# Mutating a minibinder against an RNase H domain

The target is an RNase H type-1 domain-containing protein from Acidobacteriota.

Target sequence: MKVPPENYLIAHTDGGARGNPGPAGYGVVIHDAQGGKVAALSQYLGKQTNNFAEYQALIGALEYAVEHGPKALKVVSDSELLVRQIKGIYKVKEPTLRDLHGRASQLINKLQWFEIEHVLRGHNREADELANTAMDKGSGRAPFRPPQAPQKSQTEFNGIVRGGKIELLSGHLPEGTAVEVRVKPAK

Starting binder sequence: MNFGEARRALIALMRRIAAEGREPDEDDHEEFKAIVAGLNDEEKEVLYRLMDRFALRRAAYLRSQ

Folding the sequences together gives this model.
């Protein structure tokens, strides 16, 4: 049993994909041993599996810890498979995961101290939010709903024609924004 | 699945892994997740501990061969 050093980092990691495979991303929140937040990491991964994203979150946390401070890291993950594979409880069979596992192992070997812990889903909320944001931002089309034919959009702005120009009565649009104009159908 | 059905399914999975002379892997984990998907957190924890104990004993047994 290893005793943690007086100073170490705690990383909460989460990775996911919208679909398996699908647009994937990860989030990592890093605190010091006193509970102060020191970093937040987030990255879009392209089209990948959930397990791939979880491993990339771990690697992101490990890379940070190798480059910073005490070179001592505790990882908290809600991925049962990842935690068990890193602890050596489960075999790593899939070639891509085996490569990521090997990379993670190389990074772990550069640390003075490392532990990994599983937590139940819901106890990892901030990392989950970062991962979701990365997936949404990187995909460009994540949960895009086409304009609903029967529903008027909340993205509509009211305007009035003055001097041959359309003046917005409410809201604000960046200069140069292309718009589609609809004459009010109240008649 | 209810807990009784899930426990029986997990035992069947563990028996298959042992019969094949191997350790559990990611494919087995996917099957295990499906087995426990409908259970509450307490029930899941019971079955996770059972699977972990099995996996550790499998690894130790195979090393001793």
């Amino acid at each position: 049993m290893k005793v943690p050093p007086e100073n170490y980092l705690i990383a909460h990691t989460d990775g996911g994909a919208r679909g398996n495979p699908g647009p994937a991303g990860y989030g990592v929140v890093i605190h010091d041993a006193q509970g102060g937040k020191v970093a937040a990491l987030s990255q879009y991964l392209g089209k990948q599996t959930n397990n791939f994203a979880e491993y990339q979150a771990l690697i992101g946390a490990l890379e940070y810890a190798v480059e910073h401070g005490p070179k001592a890291l505790k990882v908290v993950s809600d991925s049962e498979l990842l935690v068990r594979q890193i602890k050596g409880i489960y075999k790593v069979k899939e070639p891509t995961l085996r490569d990521l596992h090997g990379r993670a192992s190389q990074l772990i070997n550069k640390l003075q101290w490392f532990e990994i812990e599983h937590v139940l889903r819901g106890h990892n909320r901030e990392a989950d939010e970062l991962a979701n944001t990365a997936m949404d931002k990187g995909s460009g089309r994540a949960p895009f709903r086409p304009p609903q034919a029967p529903q008027k959009s909340q993205t509509e702005f009211n305007g009035i024609v003055r001097g041959g120009k359309i003046e917005l009565l409410s809201g604000h649009l960046p200069e140069g924004t292309a718009v589609e104009v609809r004459v009010k159908p109240a008649k | 699945m209810n807990f009784g059905e899930a426990r029986r399914a997990l035992i069947a999975l563990m028996r298959r892994i042992a019969a094949e002379g191997r350790e559990p892997d990611e494919d087995d984990h996917e099957e295990f997740k499906a087995i426990v998907a409908g259970l509450n957190d307490e029930e899941k924890e019971v079955l996770y501990r059972l699977m972990d104990r099995f996996a550790l004993r499998r690894a130790a047994y195979l090393r001793s061969q």

All structures and outcomes here are computed rather than measured, with each effect judged by comparing how predicted interfaces score.

## 1. E26→M

E26→M scores below the starting sequence, which remains the working design. Binder E26, in helix 2, lies against target L81, V92, K93 and L97 and hydrogen-bonds to the backbone of K93 and E94. With methionine, the binder has no reliable placement. Methionine could supply nonpolar contact but cannot reproduce a carboxylate's hydrogen bonds, which probably explains the drop.

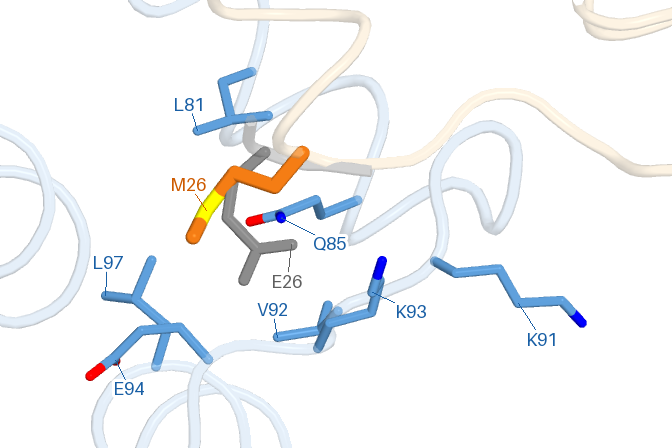
E26→M near target L81, V92, K93, E94 and L97, with the old side chain gray, the new one orange and target residues blue. Here and below, any dashes link polar atoms that lie close in one sampled model; some don't hold up in repeat predictions, and the text doesn't count them.

## 2. P24→L

P24→L scores about level with the working design and is not kept. Either residue in this binder loop touches target Y90 and forms a backbone-to-backbone hydrogen bond with target K91. That bond needs no particular side chain, which may explain the tolerance. Binder H29 gains a hydrogen bond to target Y90, without evident benefit.

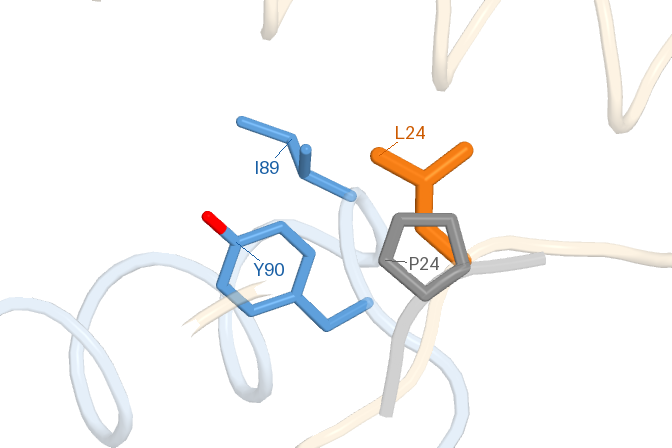
P24→L beside target I89 and Y90.

## 3. P24→D + D52→F

The pair P24→D + D52→F is predicted to bind more weakly and is dropped. It puts a charge where the binder's proline met target Y90, and removes the helix 3 aspartate that formed a salt bridge with target R84. Either could be costly, but the modelled complex is too uncertain to tell.

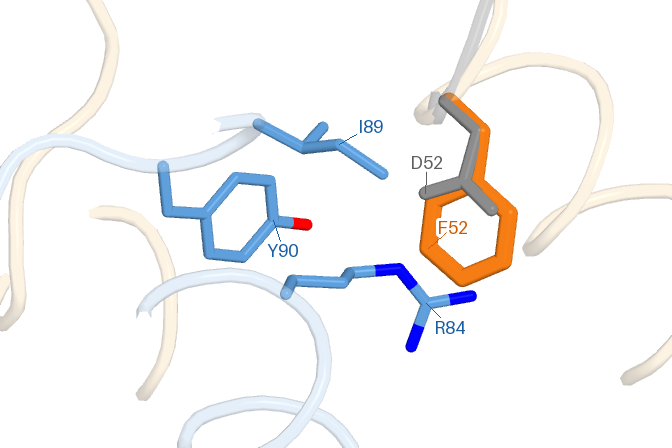
D52→F, overlaid on the earlier design's pose, near target R84, I89 and Y90.

## 4. K44→Y + D52→W

K44→Y + D52→W is predicted to bind more tightly and becomes the working design. Binder K44, in helix 3, had no steady contact, whereas tyrosine hydrogen-bonds to target E80 and rests against L120. Binder W52 gives up the salt bridge but spreads across target R84, K87 and I89. Elsewhere, binder D25 loses its salt bridge to target K93. The added aromatic surface plausibly outweighs these losses, though neither mutation can be credited alone.

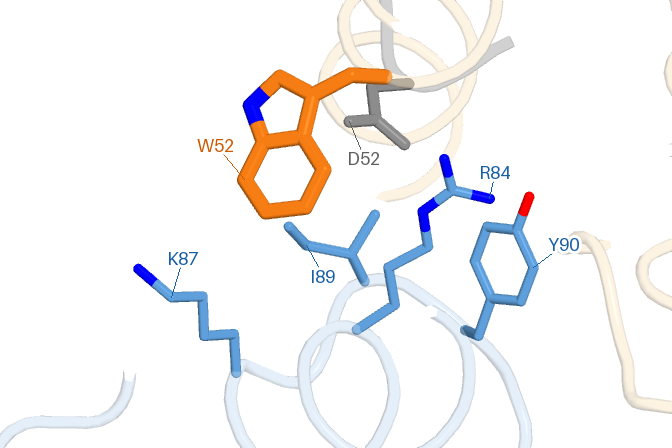
D52→W among target R84, K87, I89 and Y90.

## 5. D28→V + F32→K

With D28→V + F32→K, the binder scores far below the working design, so the pair is discarded. Both positions are in helix 2, where D28 had no steady target contact and F32 only grazed target E80 and R84. The model cannot place the variant with confidence, and such sparse contacts do not explain so large a fall.

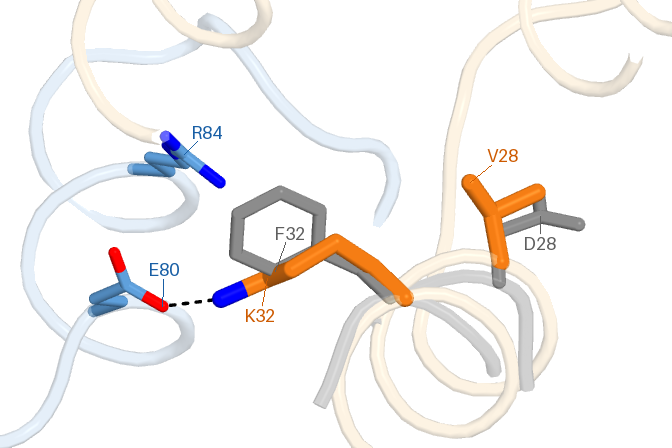
D28→V + F32→K near target E80 and R84.

## 6. Y44→S + W52→E + L56→M

By the model, Y44→S + W52→E + L56→M is more likely to bind, and all three mutations carry forward. Serine loses the tyrosine's contacts with target E80 and L120, glutamate only brushes target R84, and methionine meets target I89 as leucine did. Binder Y48 gains a backbone hydrogen bond with target R84. Helix 3 may sit more comfortably, but the mostly reduced contacts do not readily account for the gain.

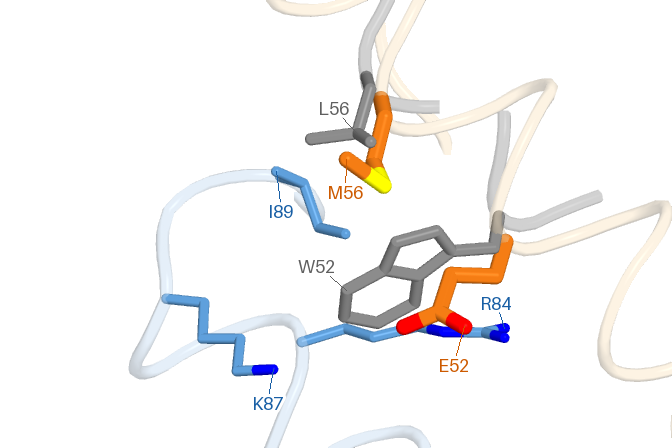
W52→E + L56→M near target R84, K87 and I89.

## 7. E26→T + M51→V + E52→Q

E26→T + M51→V + E52→Q is predicted to bind much worse and is set aside. No dependable binding mode emerges. Binder M51 and E52 had only light contacts, whereas E26 hydrogen-bonded to target Q85 and the backbone of K93 and E94. Threonine is probably too short to do the same, making it the main suspect, although its effect is not isolated.

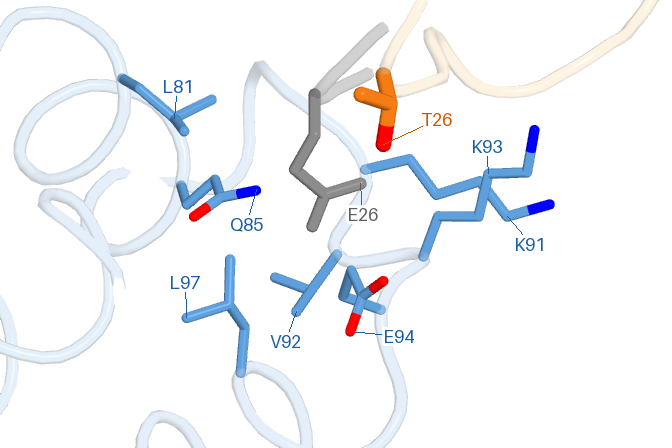
E26→T, overlaid on the earlier design's pose, near target L81, Q85, K93 and E94.

## 8. P24→Y + E52→W

P24→Y + E52→W scores far below the working design, which stays unchanged. Binder P24 lay against target Y90 and E52 skimmed target R84, but the new side chains cannot be located reliably. Leucine was tolerated at 24 and tryptophan at 52 belonged to an earlier improvement, so the trouble may be tyrosine's larger ring or tryptophan's altered surroundings.

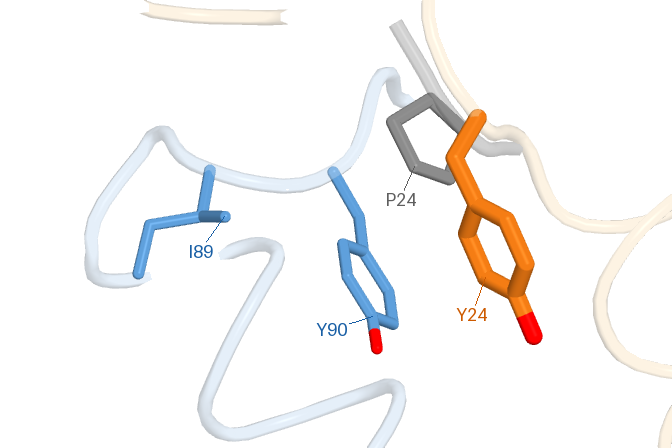
P24→Y beside target I89 and Y90.

## 9. F32→K

On its own, F32→K is predicted to bind better, and it joins the working design. Where phenylalanine scarcely reached target E80, lysine lies along it and forms a salt bridge, so complementary charge is the likely benefit. Binder D25 also recovers its salt bridge with target K93, while binder D41 and Y48 pick up target L120 and H118, respectively. A mutation from a losing pair can thus help when tested separately.

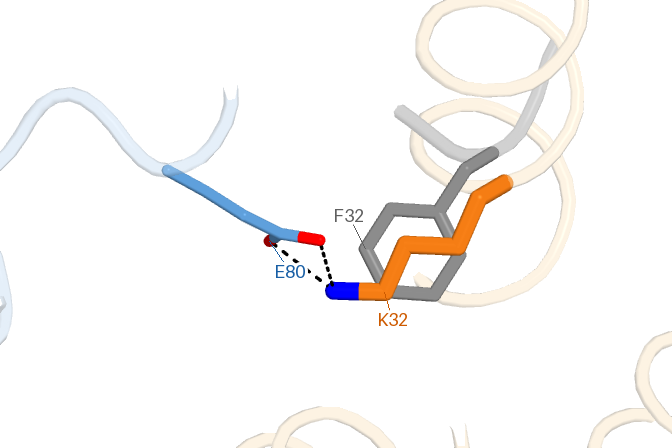
F32→K next to target E80.

## 10. D28→V

D28→V leaves the design far less likely to bind, by the model, and is rejected. The aspartate had no steady target partner, and valine makes only glancing contact with target Y90. However, binder M51 loses target R84 and Y90, and binder D25 trades its salt bridge with target K93 for contact with K91. D28 may therefore support the binder's local shape or charge balance. This also suggests that D28→V drove the fall in variant 5.

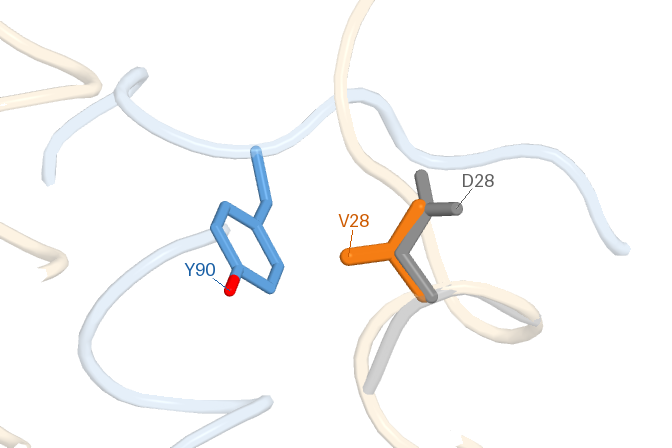
D28→V near target Y90.

## 11. S44→Y

S44→Y scores above the working design and is kept. Serine made no lasting contact, whereas tyrosine hydrogen-bonds to target E80 and leans on H118 and L120. Binder E45 also gains contact with target L120. Tyrosine seems to suit this site by offering both a broad ring and a polar tip. Variant 6 may have improved despite removing it.

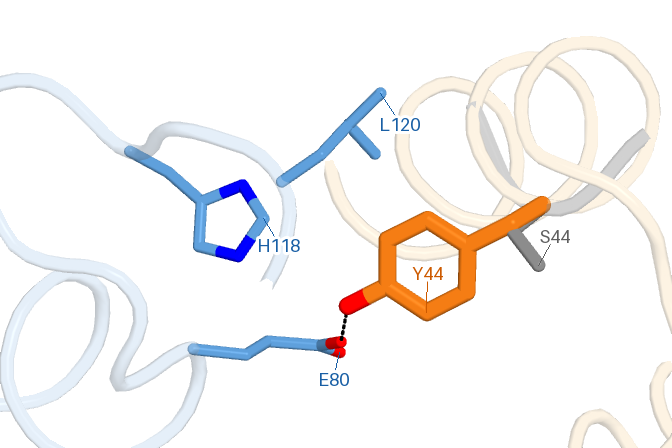
S44→Y near target E80, H118 and L120, with the old binder overlaid on the new pose.

## 12. K32→R + Y48→R

Much weaker binding is predicted for K32→R + Y48→R, and neither mutation is retained. Binder K32 paired with target E80 while already close to the positive R84, and binder Y48 covered target E80, R84 and H118. The variant's placement is uncertain. Replacing a well-seated ring with more positive charge near target R84 is a plausible cause, but the change at 32 could contribute.

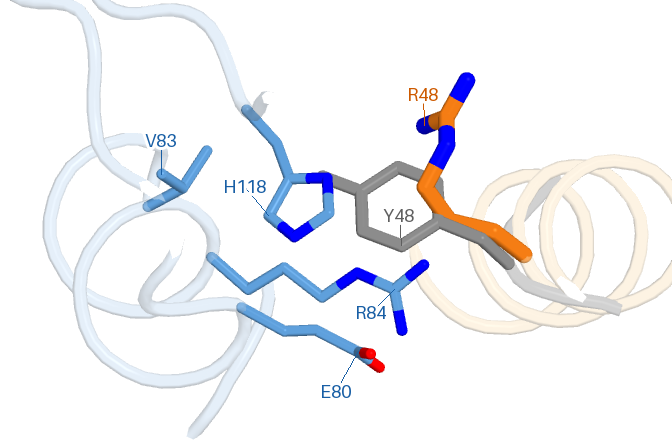
Y48→R, overlaid on the earlier design's pose, near target E80, V83, R84 and H118.

## 13. M51→V

M51→V makes no appreciable difference to predicted binding, so methionine stays. In helix 3, it touches target R84 and Y90, while the shorter valine reaches only R84. The contact from this position to target Y90 appears dispensable.

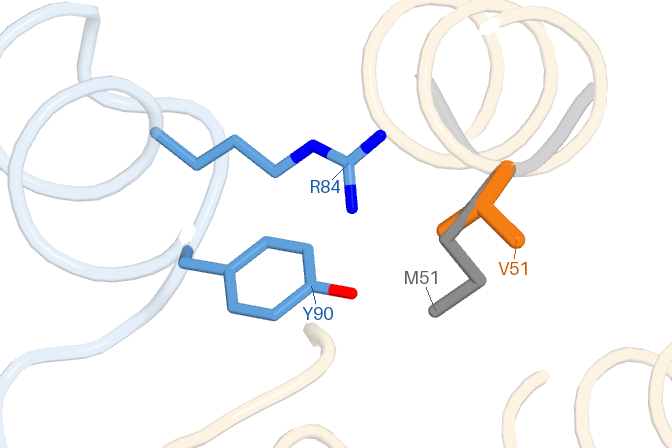
M51→V beside target R84 and Y90.

## 14. M51→R

M51→R is predicted to bind far worse and is not adopted. Arginine forms a salt bridge with target E80 but brings its charge close to target R84. Further along helix 3, binder A55 loses target Y90 and binder A59 loses target I89. Since valine was tolerated, the likely problem is a bulky positive group that shifts the helix, at a cost the new salt bridge cannot cover.

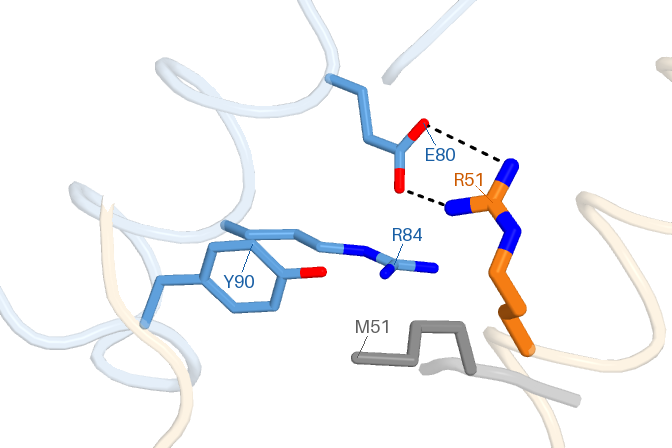
M51→R among target E80, R84 and Y90.

## 15. E26→R + E45→M

The model rates E26→R + E45→M much less likely to bind, and the working design stands. It finds no convincing arrangement for the complex. Binder E45 merely touched target L120, while binder E26 held hydrogen bonds to target Q85, K93 and E94. Arginine cannot accept hydrogen bonds as glutamate does, so position 26 is again the likelier cause.

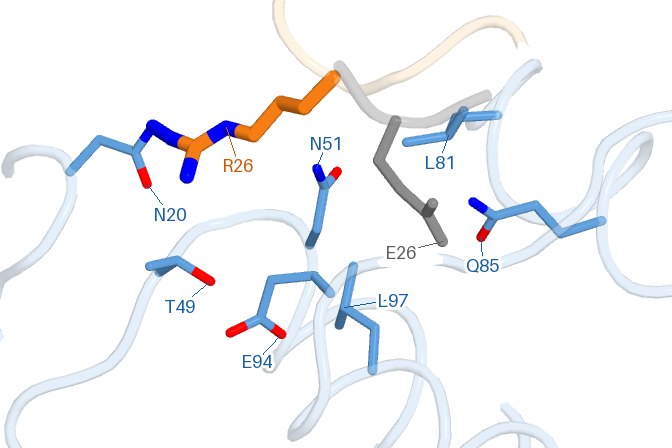
E26→R with target N20, T49, N51, L81, Q85, E94 and L97.

## 16. H29→Y + E52→W

H29→Y + E52→W scores far below the working design and is left out. In helix 2, tyrosine keeps histidine's contacts with target E80 and L81 and adds Y90. Tryptophan exchanges a salt bridge to target K87 for contact with R84, K87 and I89. Despite some gains elsewhere, binder K32, D41 and Y44 lose their packing against target E80, L120 and H118, respectively. The larger rings may lever that end of the interface away, though their separate effects are unknown.

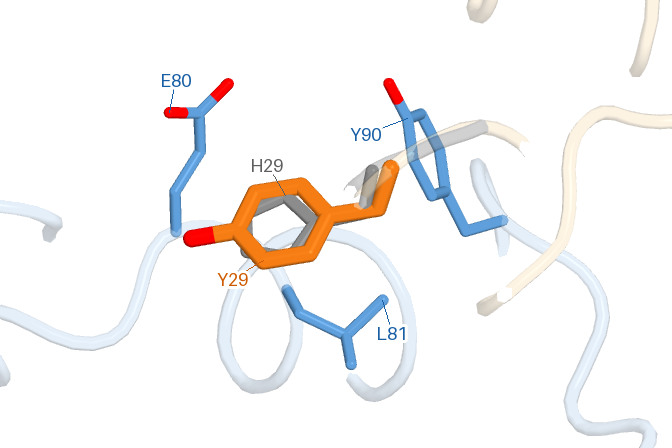
H29→Y near target E80, L81 and Y90.

## What this target wants from a binder

The best design is variant 11, which scores far above the start and differs from it by F32→K + K44→Y + D52→E + L56→M.

Final binder sequence: MNFGEARRALIALMRRIAAEGREPDEDDHEEKKAIVAGLNDEEYEVLYRLMERFAMRRAAYLRSQ

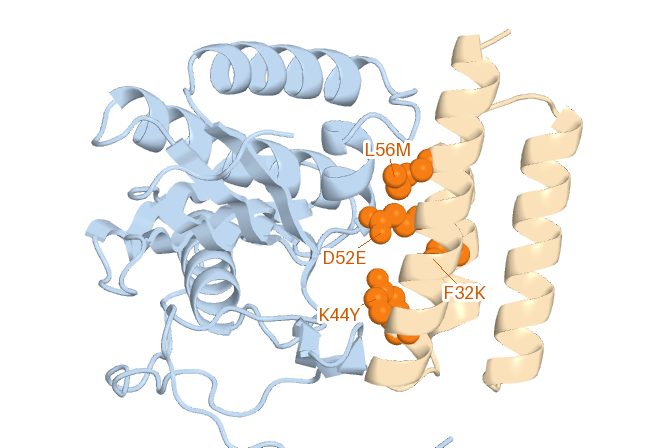
The whole final complex, with the target pale blue, the binder pale orange and side chains that differ from the start as orange spheres.

The predictions favor glutamate at binder position 26, tucked against target L81, V92 and L97 and hydrogen-bonded to Q85 and the K93–E94 backbone. Nearby, binder D25 and D27 pair with target K93, and proline or leucine at binder position 24 maintains a backbone bond to target K91.

Around target E80, they favor lysine at binder position 32 and tyrosine at 44, each supported by a single mutation, with binder H29 and Y48 completing that patch. Along helix 3, methionine or valine serves at 51, and binder A55, M56 and A59 give target I89 a nonpolar surface. Binder E52 pairs with target K87, although position 52 was never changed alone.

The predictions argue against replacing binder E26, putting arginine at 51, or substituting valine for D28, even though that aspartate has no steady target contact. They also disfavor arginine at 48 and tyrosine at 24 or 29, with less certainty because each came with another mutation.